# Fitting a nanobody to a HEPN domain protein

The surface this nanobody covers is made of helices and an adjoining loop on a HEPN domain-containing protein from Methanomicrobiales. Arginines run along one helix toward a tryptophan, and the neighboring loop presents a proline among polar side chains.

Target sequence: MIFSWSQFVEIAEYLKEQGDNNQIPQEAAYRCSVSRAYYGAYRHAQNYAKDESSYMPETNGTDHVRLREWFEDKNMTPISRRLRRLHQWRKECDYNEPFQNIPNLLMCVQNSISTARDIIASLK

Starting nanobody (VHH): QVQLVESGGGLVQPRGSLRLSCAASGFTVDDYDTSWYRQAPGKEREMVSTIYDGDGLTNYSDSVKGRFTISRDNAKNTVYLHMNSLKPEDTAVYYCNAKDDYEDPWGQGTQVTVSS

Every structure here is modeled, and each verdict on binding is a prediction from those models, not a measurement. Residues are numbered sequentially along each chain, without an antibody numbering scheme. All substitutions are in the binder, whose variable loops are called CDR1, CDR2 and CDR3. Each step is made on, and compared with, the best design so far, called the template.

## 1. What does Tyr52→Phe do in CDR2?

Predicted affinity falls sharply, and the starting design remains the template. The binder's Tyr52 rests against target Trp89 and Asn101 and forms a hydrogen bond with the Asn101 backbone. Phenylalanine keeps the ring but lacks the hydroxyl, and the variant cannot be placed reliably on the target. This suggests that the hydroxyl helps anchor the loop.

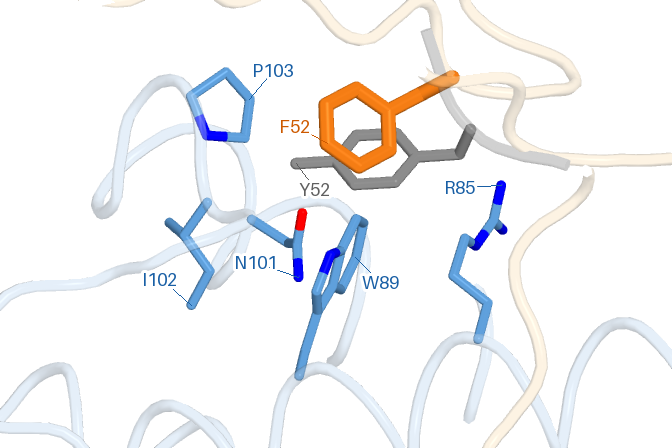
Tyr52→Phe, with the old side chain in gray, the new one in orange, and target Arg85, Trp89, Asn101, Ile102 and Pro103 in blue. Throughout, dashed lines are the polar contacts of just the one model drawn; the text follows the consensus of the predictions, so the two can differ.

## 2. How does Lys99→Gly fare in CDR3?

It is strongly disfavored by the calculation. The binder's Lys99 lies against target Gln100, whereas the glycine variant has no dependable bound arrangement. Glycine removes the side chain and loosens the backbone, and either change could unsettle the base of CDR3.

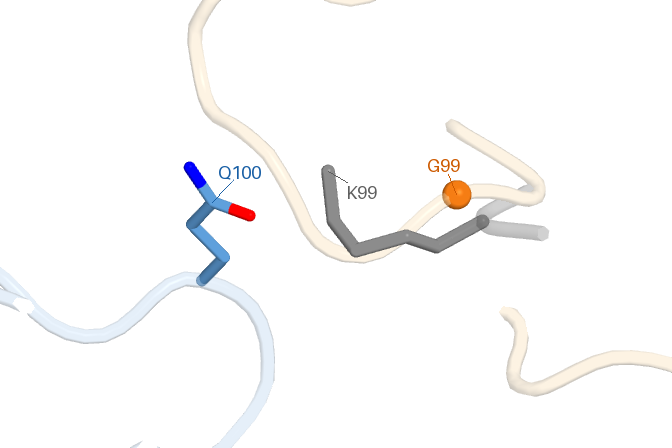
Lys99→Gly laid onto the template's pose, beside target Gln100.

## 3. What follows from Thr58→Ile in CDR2?

Predicted affinity rises, and this variant becomes the template. Both side chains only graze target Met107, so direct contact does not explain the gain.

The differences appear elsewhere. Binder Asp31 gains a salt bridge to target Arg81, binder Asp33 gains one to target Arg84, and binder Tyr52 now hydrogen-bonds to target Trp89. Isoleucine keeps threonine's branched shape while being larger and nonpolar, and it may subtly shift how the binder sits against the arginine-bearing helix.

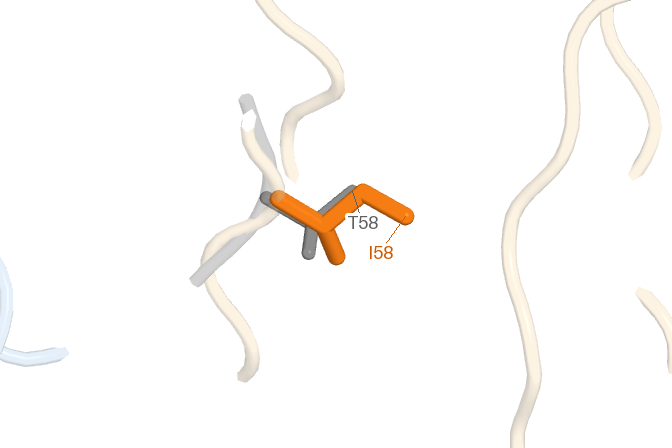
Thr58→Ile, with no target residue near enough to be drawn.

## 4. What happens with Thr34→Val in CDR1?

Predicted affinity falls, so the template keeps its threonine. Neither residue makes lasting contact with the target, which leaves the result unexplained at the interface. Valine puts a methyl where threonine has a hydroxyl, possibly changing the support for neighboring binder Asp33.

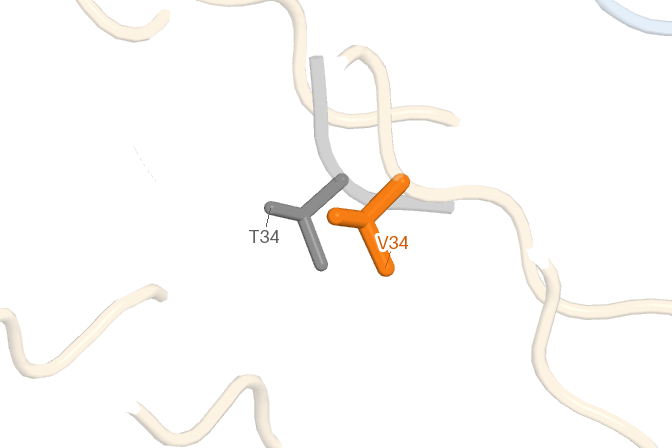
Thr34→Val, with no target residue within drawing distance.

## 5. How does CDR3 respond to Lys99→Tyr + Asp100→Ser + Tyr102→Ile?

The combination is heavily disfavored by the calculation and is set aside. In the template, binder Lys99 lightly touches target Arg84, Gln88 and Asn101, while binder Asp100 brushes that same arginine. Binder Tyr102 hydrogen-bonds to target Glu69.

The variant finds no convincing placement. Isoleucine's side chain cannot replace that hydrogen bond, and a ring at position 99 may fit poorly, but the loss cannot be assigned to any one substitution.

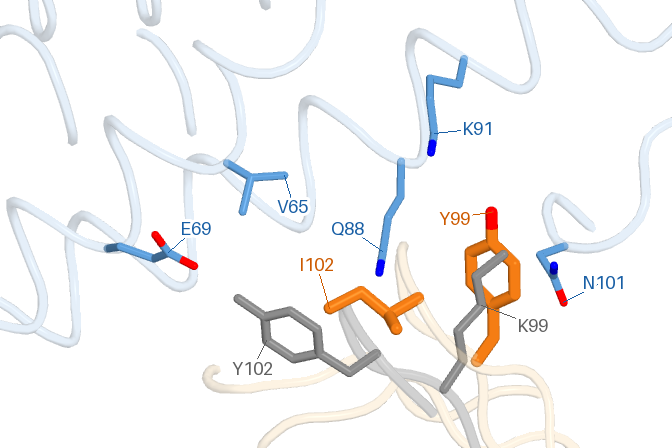
Lys99→Tyr + Tyr102→Ile, with target Val65, Glu69, Gln88, Lys91 and Asn101.

## 6. What is the effect of Lys99→Asn?

Predicted affinity falls steeply. The binder's lysine has only glancing contacts with the target, yet with asparagine the model cannot settle on a complex. Glycine also fares badly here, as does the combination containing tyrosine. Lysine's length or charge may therefore matter to the shape of CDR3 more than its target contacts suggest.

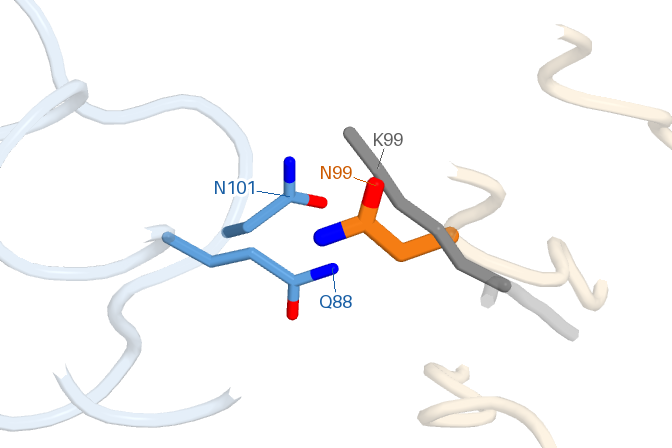
Lys99→Asn near target Gln88 and Asn101.

## 7. What comes of Asp53→Tyr + Gly54→Ser + Asp101→Asn?

The calculation strongly disfavors this set. In CDR2, binder Asp53 lies against target Arg81, forms salt bridges with target Arg84 and Arg85, and hydrogen-bonds to the latter through its backbone. Binder Gly54 just reaches target Arg81. In CDR3, binder Asp101 pairs with target Arg68 and rests on target Arg84.

The variant, which has no reliable binding geometry, removes negative charge from both loops where they face arginines. Lost charge pairing is a plausible cause, although added bulk at positions 53 and 54 could contribute.

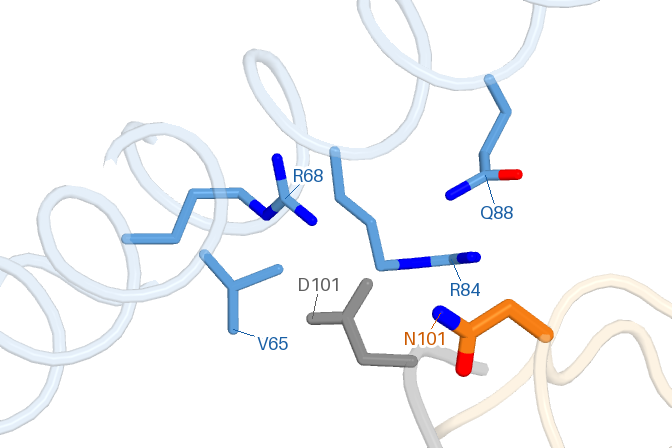
Asp101→Asn laid onto the template's pose, with target Val65, Arg68, Arg84 and Gln88.

## 8. How does Asp33→Asn + Gly54→Ser + Asp101→Arg compare?

Predicted affinity falls far below the template's. Binder Asp33 and Asp101 form salt bridges with target Arg84 and Arg68, respectively. Asparagine neutralizes the first acid, arginine reverses the charge of the second, and no trustworthy complex emerges.

Weaker attraction and new repulsion would fit this result. However, this step shares Gly54→Ser with the previous one, so the acids' roles are not isolated.

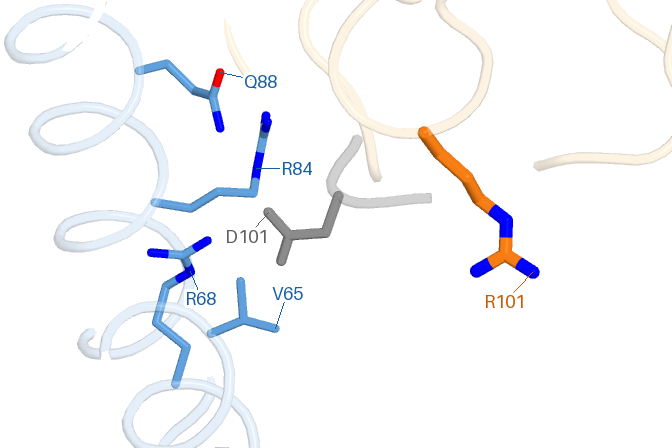
Asp101→Arg laid onto the template's pose, among target Val65, Arg68, Arg84 and Gln88.

## 9. What does Tyr102→Asp change in CDR3?

Predicted affinity falls, and tyrosine stays. Binder Tyr102 hydrogen-bonds to target Glu69, while the shorter aspartate holds no steady contact. The salt bridge between binder Asp33 and target Arg84 also disappears. Although the target has many arginines, the local partner here is acidic, which probably makes aspartate a poor match.

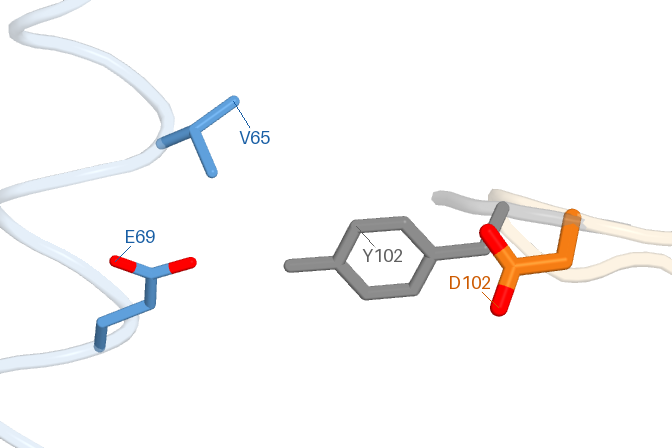
Tyr102→Asp beside target Val65 and Glu69.

## 10. Where does Asp100→Asn lead?

This substitution is favored by the calculation and joins Ile58 in the template. Binder residue 100 only skims target Arg84, both before and after, so no new contact accounts for the gain. Asparagine keeps roughly the same size without the charge. It may ease repulsion within CDR3, which also carries Asp101 and Glu103.

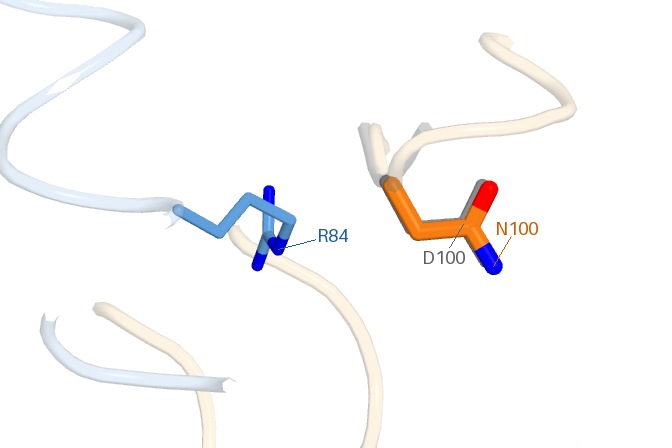
Asp100→Asn near target Arg84.

## 11. What happens with Tyr52→Gln?

There is a large fall in predicted affinity. In the current template, binder Tyr52 sits against target Arg85 and Trp89 and hydrogen-bonds to the tryptophan. Glutamine can form hydrogen bonds but has no ring, and the variant's position on the target is uncertain. Together with the phenylalanine result, this suggests that the site needs both the aromatic surface and the hydroxyl.

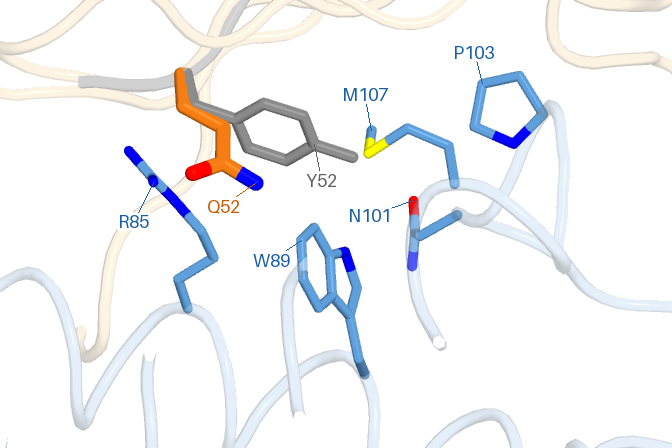
Tyr52→Gln laid onto the template's pose, with target Arg85, Trp89, Asn101, Pro103 and Met107.

## 12. How does Tyr32→Gly + Thr34→Val + Glu103→Arg fare?

Predicted affinity rises, and all three substitutions enter the template. Binder Tyr32 grazes target Arg84, and the glycine replacing it lightly touches target Arg81 as well. Binder positions 34 and 103 have no persistent target contact in either design.

These contacts explain little. Glycine may let CDR1 adjust, or the charge reversal may alter CDR3, but neither is tested alone. Thr34→Val was disfavored by itself in step 4, so its effect either depends on its surroundings or is outweighed here.

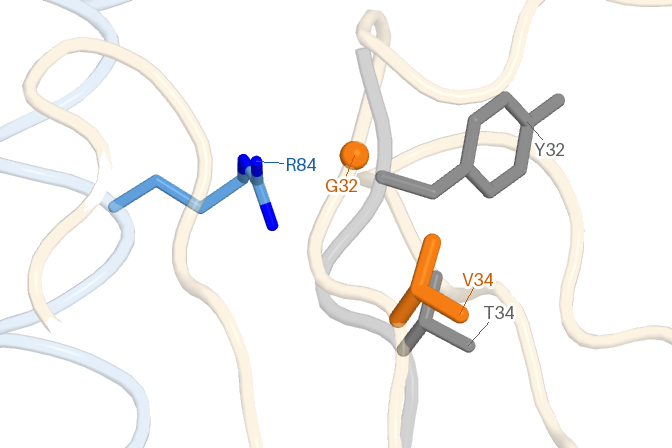
Tyr32→Gly + Thr34→Val, with target Arg84.

## 13. What does Tyr102→Asp do on this template?

The calculation disfavors it again, this time by a wide margin. As before, the hydrogen bond from binder Tyr102 to target Glu69 is lost, and aspartate establishes nothing lasting in its place. The preference for tyrosine holds in both backgrounds, though the contacts do not show why the penalty is larger now.

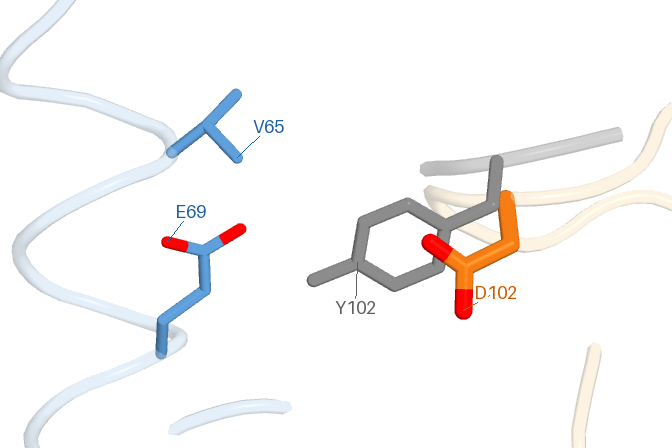
Tyr102→Asp with target Val65 and Glu69.

## 14. What is the effect of Asn59→Lys in CDR2?

Predicted affinity falls sharply. Binder Asn59 nestles against target Pro103 and Met107 and hydrogen-bonds to the backbone of target Asn104. With lysine, the model gives no secure placement. A compact amide seems suited to this close approach, where a long, charged side chain may overshoot the backbone or crowd its nonpolar neighbors.

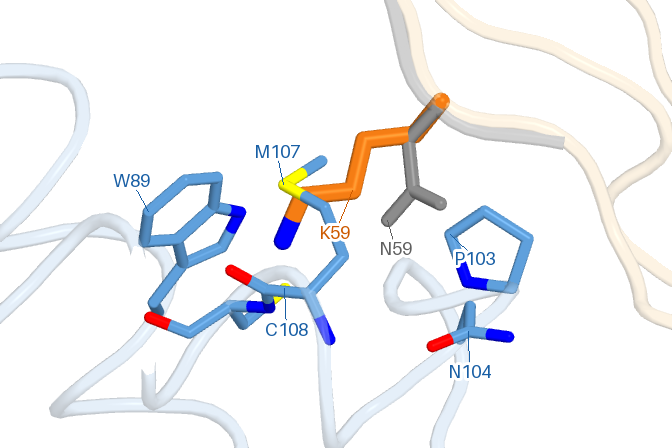
Asn59→Lys laid onto the template's pose, with target Trp89, Pro103, Asn104, Met107 and Cys108.

## 15. What follows from Asn100→Trp?

Tryptophan is strongly disfavored by the calculation. Binder Asn100 makes only marginal contact with target Arg84, yet the variant lacks a credible bound arrangement. The large ring system may crowd the interface or distort CDR3. A light contact does not necessarily mean there is room to fill.

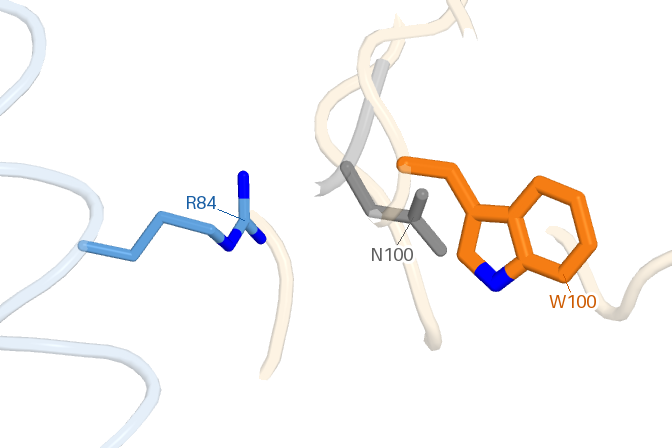
Asn100→Trp laid onto the template's pose, near target Arg84.

## 16. How does CDR2 respond to Leu57→Ile?

Predicted affinity falls a long way. Binder Leu57 fits against target Arg85, Trp89, Met107 and Asn111, where the ring, the methionine and the arginine's carbon chain offer nonpolar surface. Isoleucine is the same size but branches closer to the backbone, and the variant cannot be positioned with confidence. Shape appears to matter here as well as hydrophobicity.

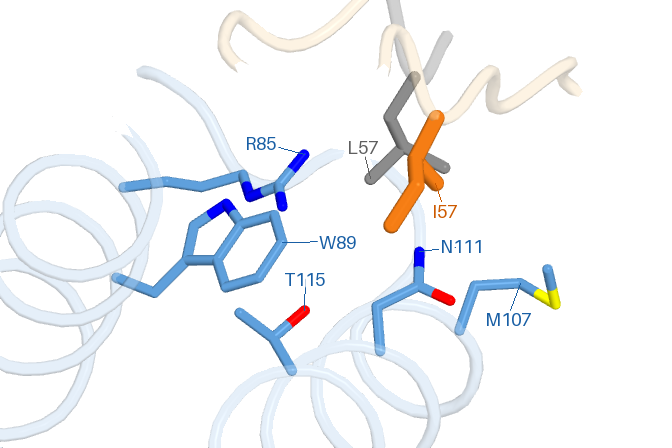
Leu57→Ile among target Arg85, Trp89, Met107, Asn111 and Thr115.

## 17. What comes of Leu57→Ala?

This too is heavily disfavored by the calculation, so leucine stays. Alanine still touches target Arg85 but no longer reaches Trp89, Met107 or Asn111.

The changes spread across the interface. Binder Tyr52 trades its hydrogen bond to target Trp89 for one to the backbone of target Asn101, and binder Lys99 gains one to target Gln100. Binder Asp101 loses contact with target Val65, and binder Tyr102 loses its bond to target Glu69. Leucine may thus help set the orientation of the whole binder.

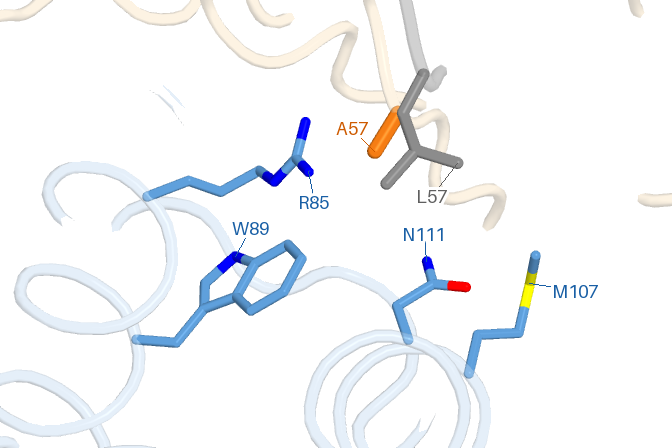
Leu57→Ala with target Arg85, Trp89, Met107 and Asn111.

## 18. What does Asn100→Gln do?

Predicted affinity falls steeply, and the template keeps asparagine. Binder Asn100 merely brushes target Arg84, but lengthening it by a methylene group leaves no well-defined complex. That faint contact does not explain the loss. Since tryptophan is also disfavored, the position probably has a tight size limit.

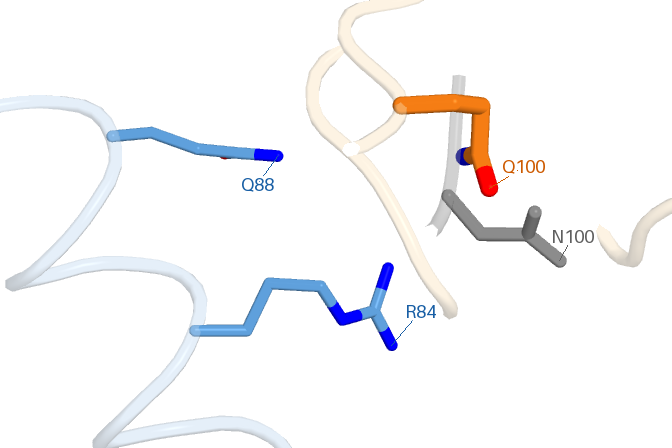
Asn100→Gln near target Arg84 and Gln88.

## What does this target want from a binder?

The best design is the template from step 12, carrying Tyr32→Gly + Thr34→Val + Thr58→Ile + Asp100→Asn + Glu103→Arg. Its predicted affinity is far above that of the starting design, and its interface is modeled with moderate confidence.

Final nanobody: QVQLVESGGGLVQPRGSLRLSCAASGFTVDDGDVSWYRQAPGKEREMVSTIYDGDGLINYSDSVKGRFTISRDNAKNTVYLHMNSLKPEDTAVYYCNAKNDYRDPWGQGTQVTVSS

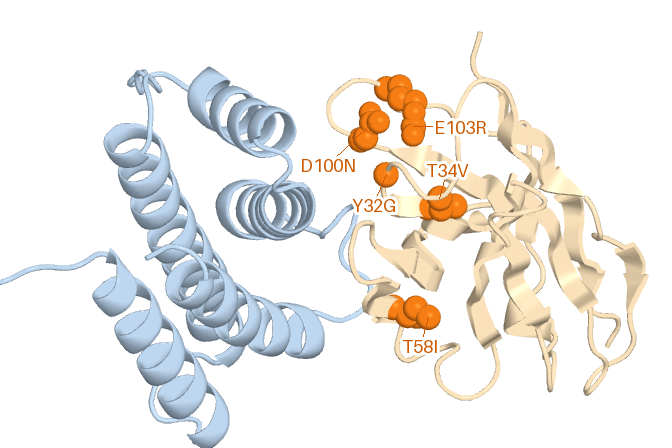
The whole final complex, with the target in pale blue, the binder in pale orange, and side chains that differ from the start as orange spheres.

The predictions favor a closely fitted CDR2 around target Trp89, Pro103 and Met107. Single substitutions support tyrosine at binder position 52 for its ring and hydroxyl, leucine at 57 for its shape, and asparagine at 59 for its compact amide. The binder's framework residues Tyr37, Met47, Ser61 and Asp62 also meet the target loop, but are untested.

Around this center, the models favor acids facing arginines. Binder Asp31, Asp33, Asp53 and Asp55 engage the target's Arg81, Arg84 and Arg85, and binder Asp101 pairs with target Arg68. This advice rests on modeled contacts and combined substitutions, so it is less certain. In CDR3, the calculation also prefers lysine at 99, a small neutral amide at 100, and tyrosine at 102 to reach target Glu69.

The predictions argue against reshaping Tyr52 or Leu57, placing lysine at 59, shortening Lys99, enlarging residue 100, removing paired acids, or putting an acid opposite target Glu69. The favored substitutions all lie at positions with little or no direct target contact and leave the main contact residues in place, though such positions can be sensitive too.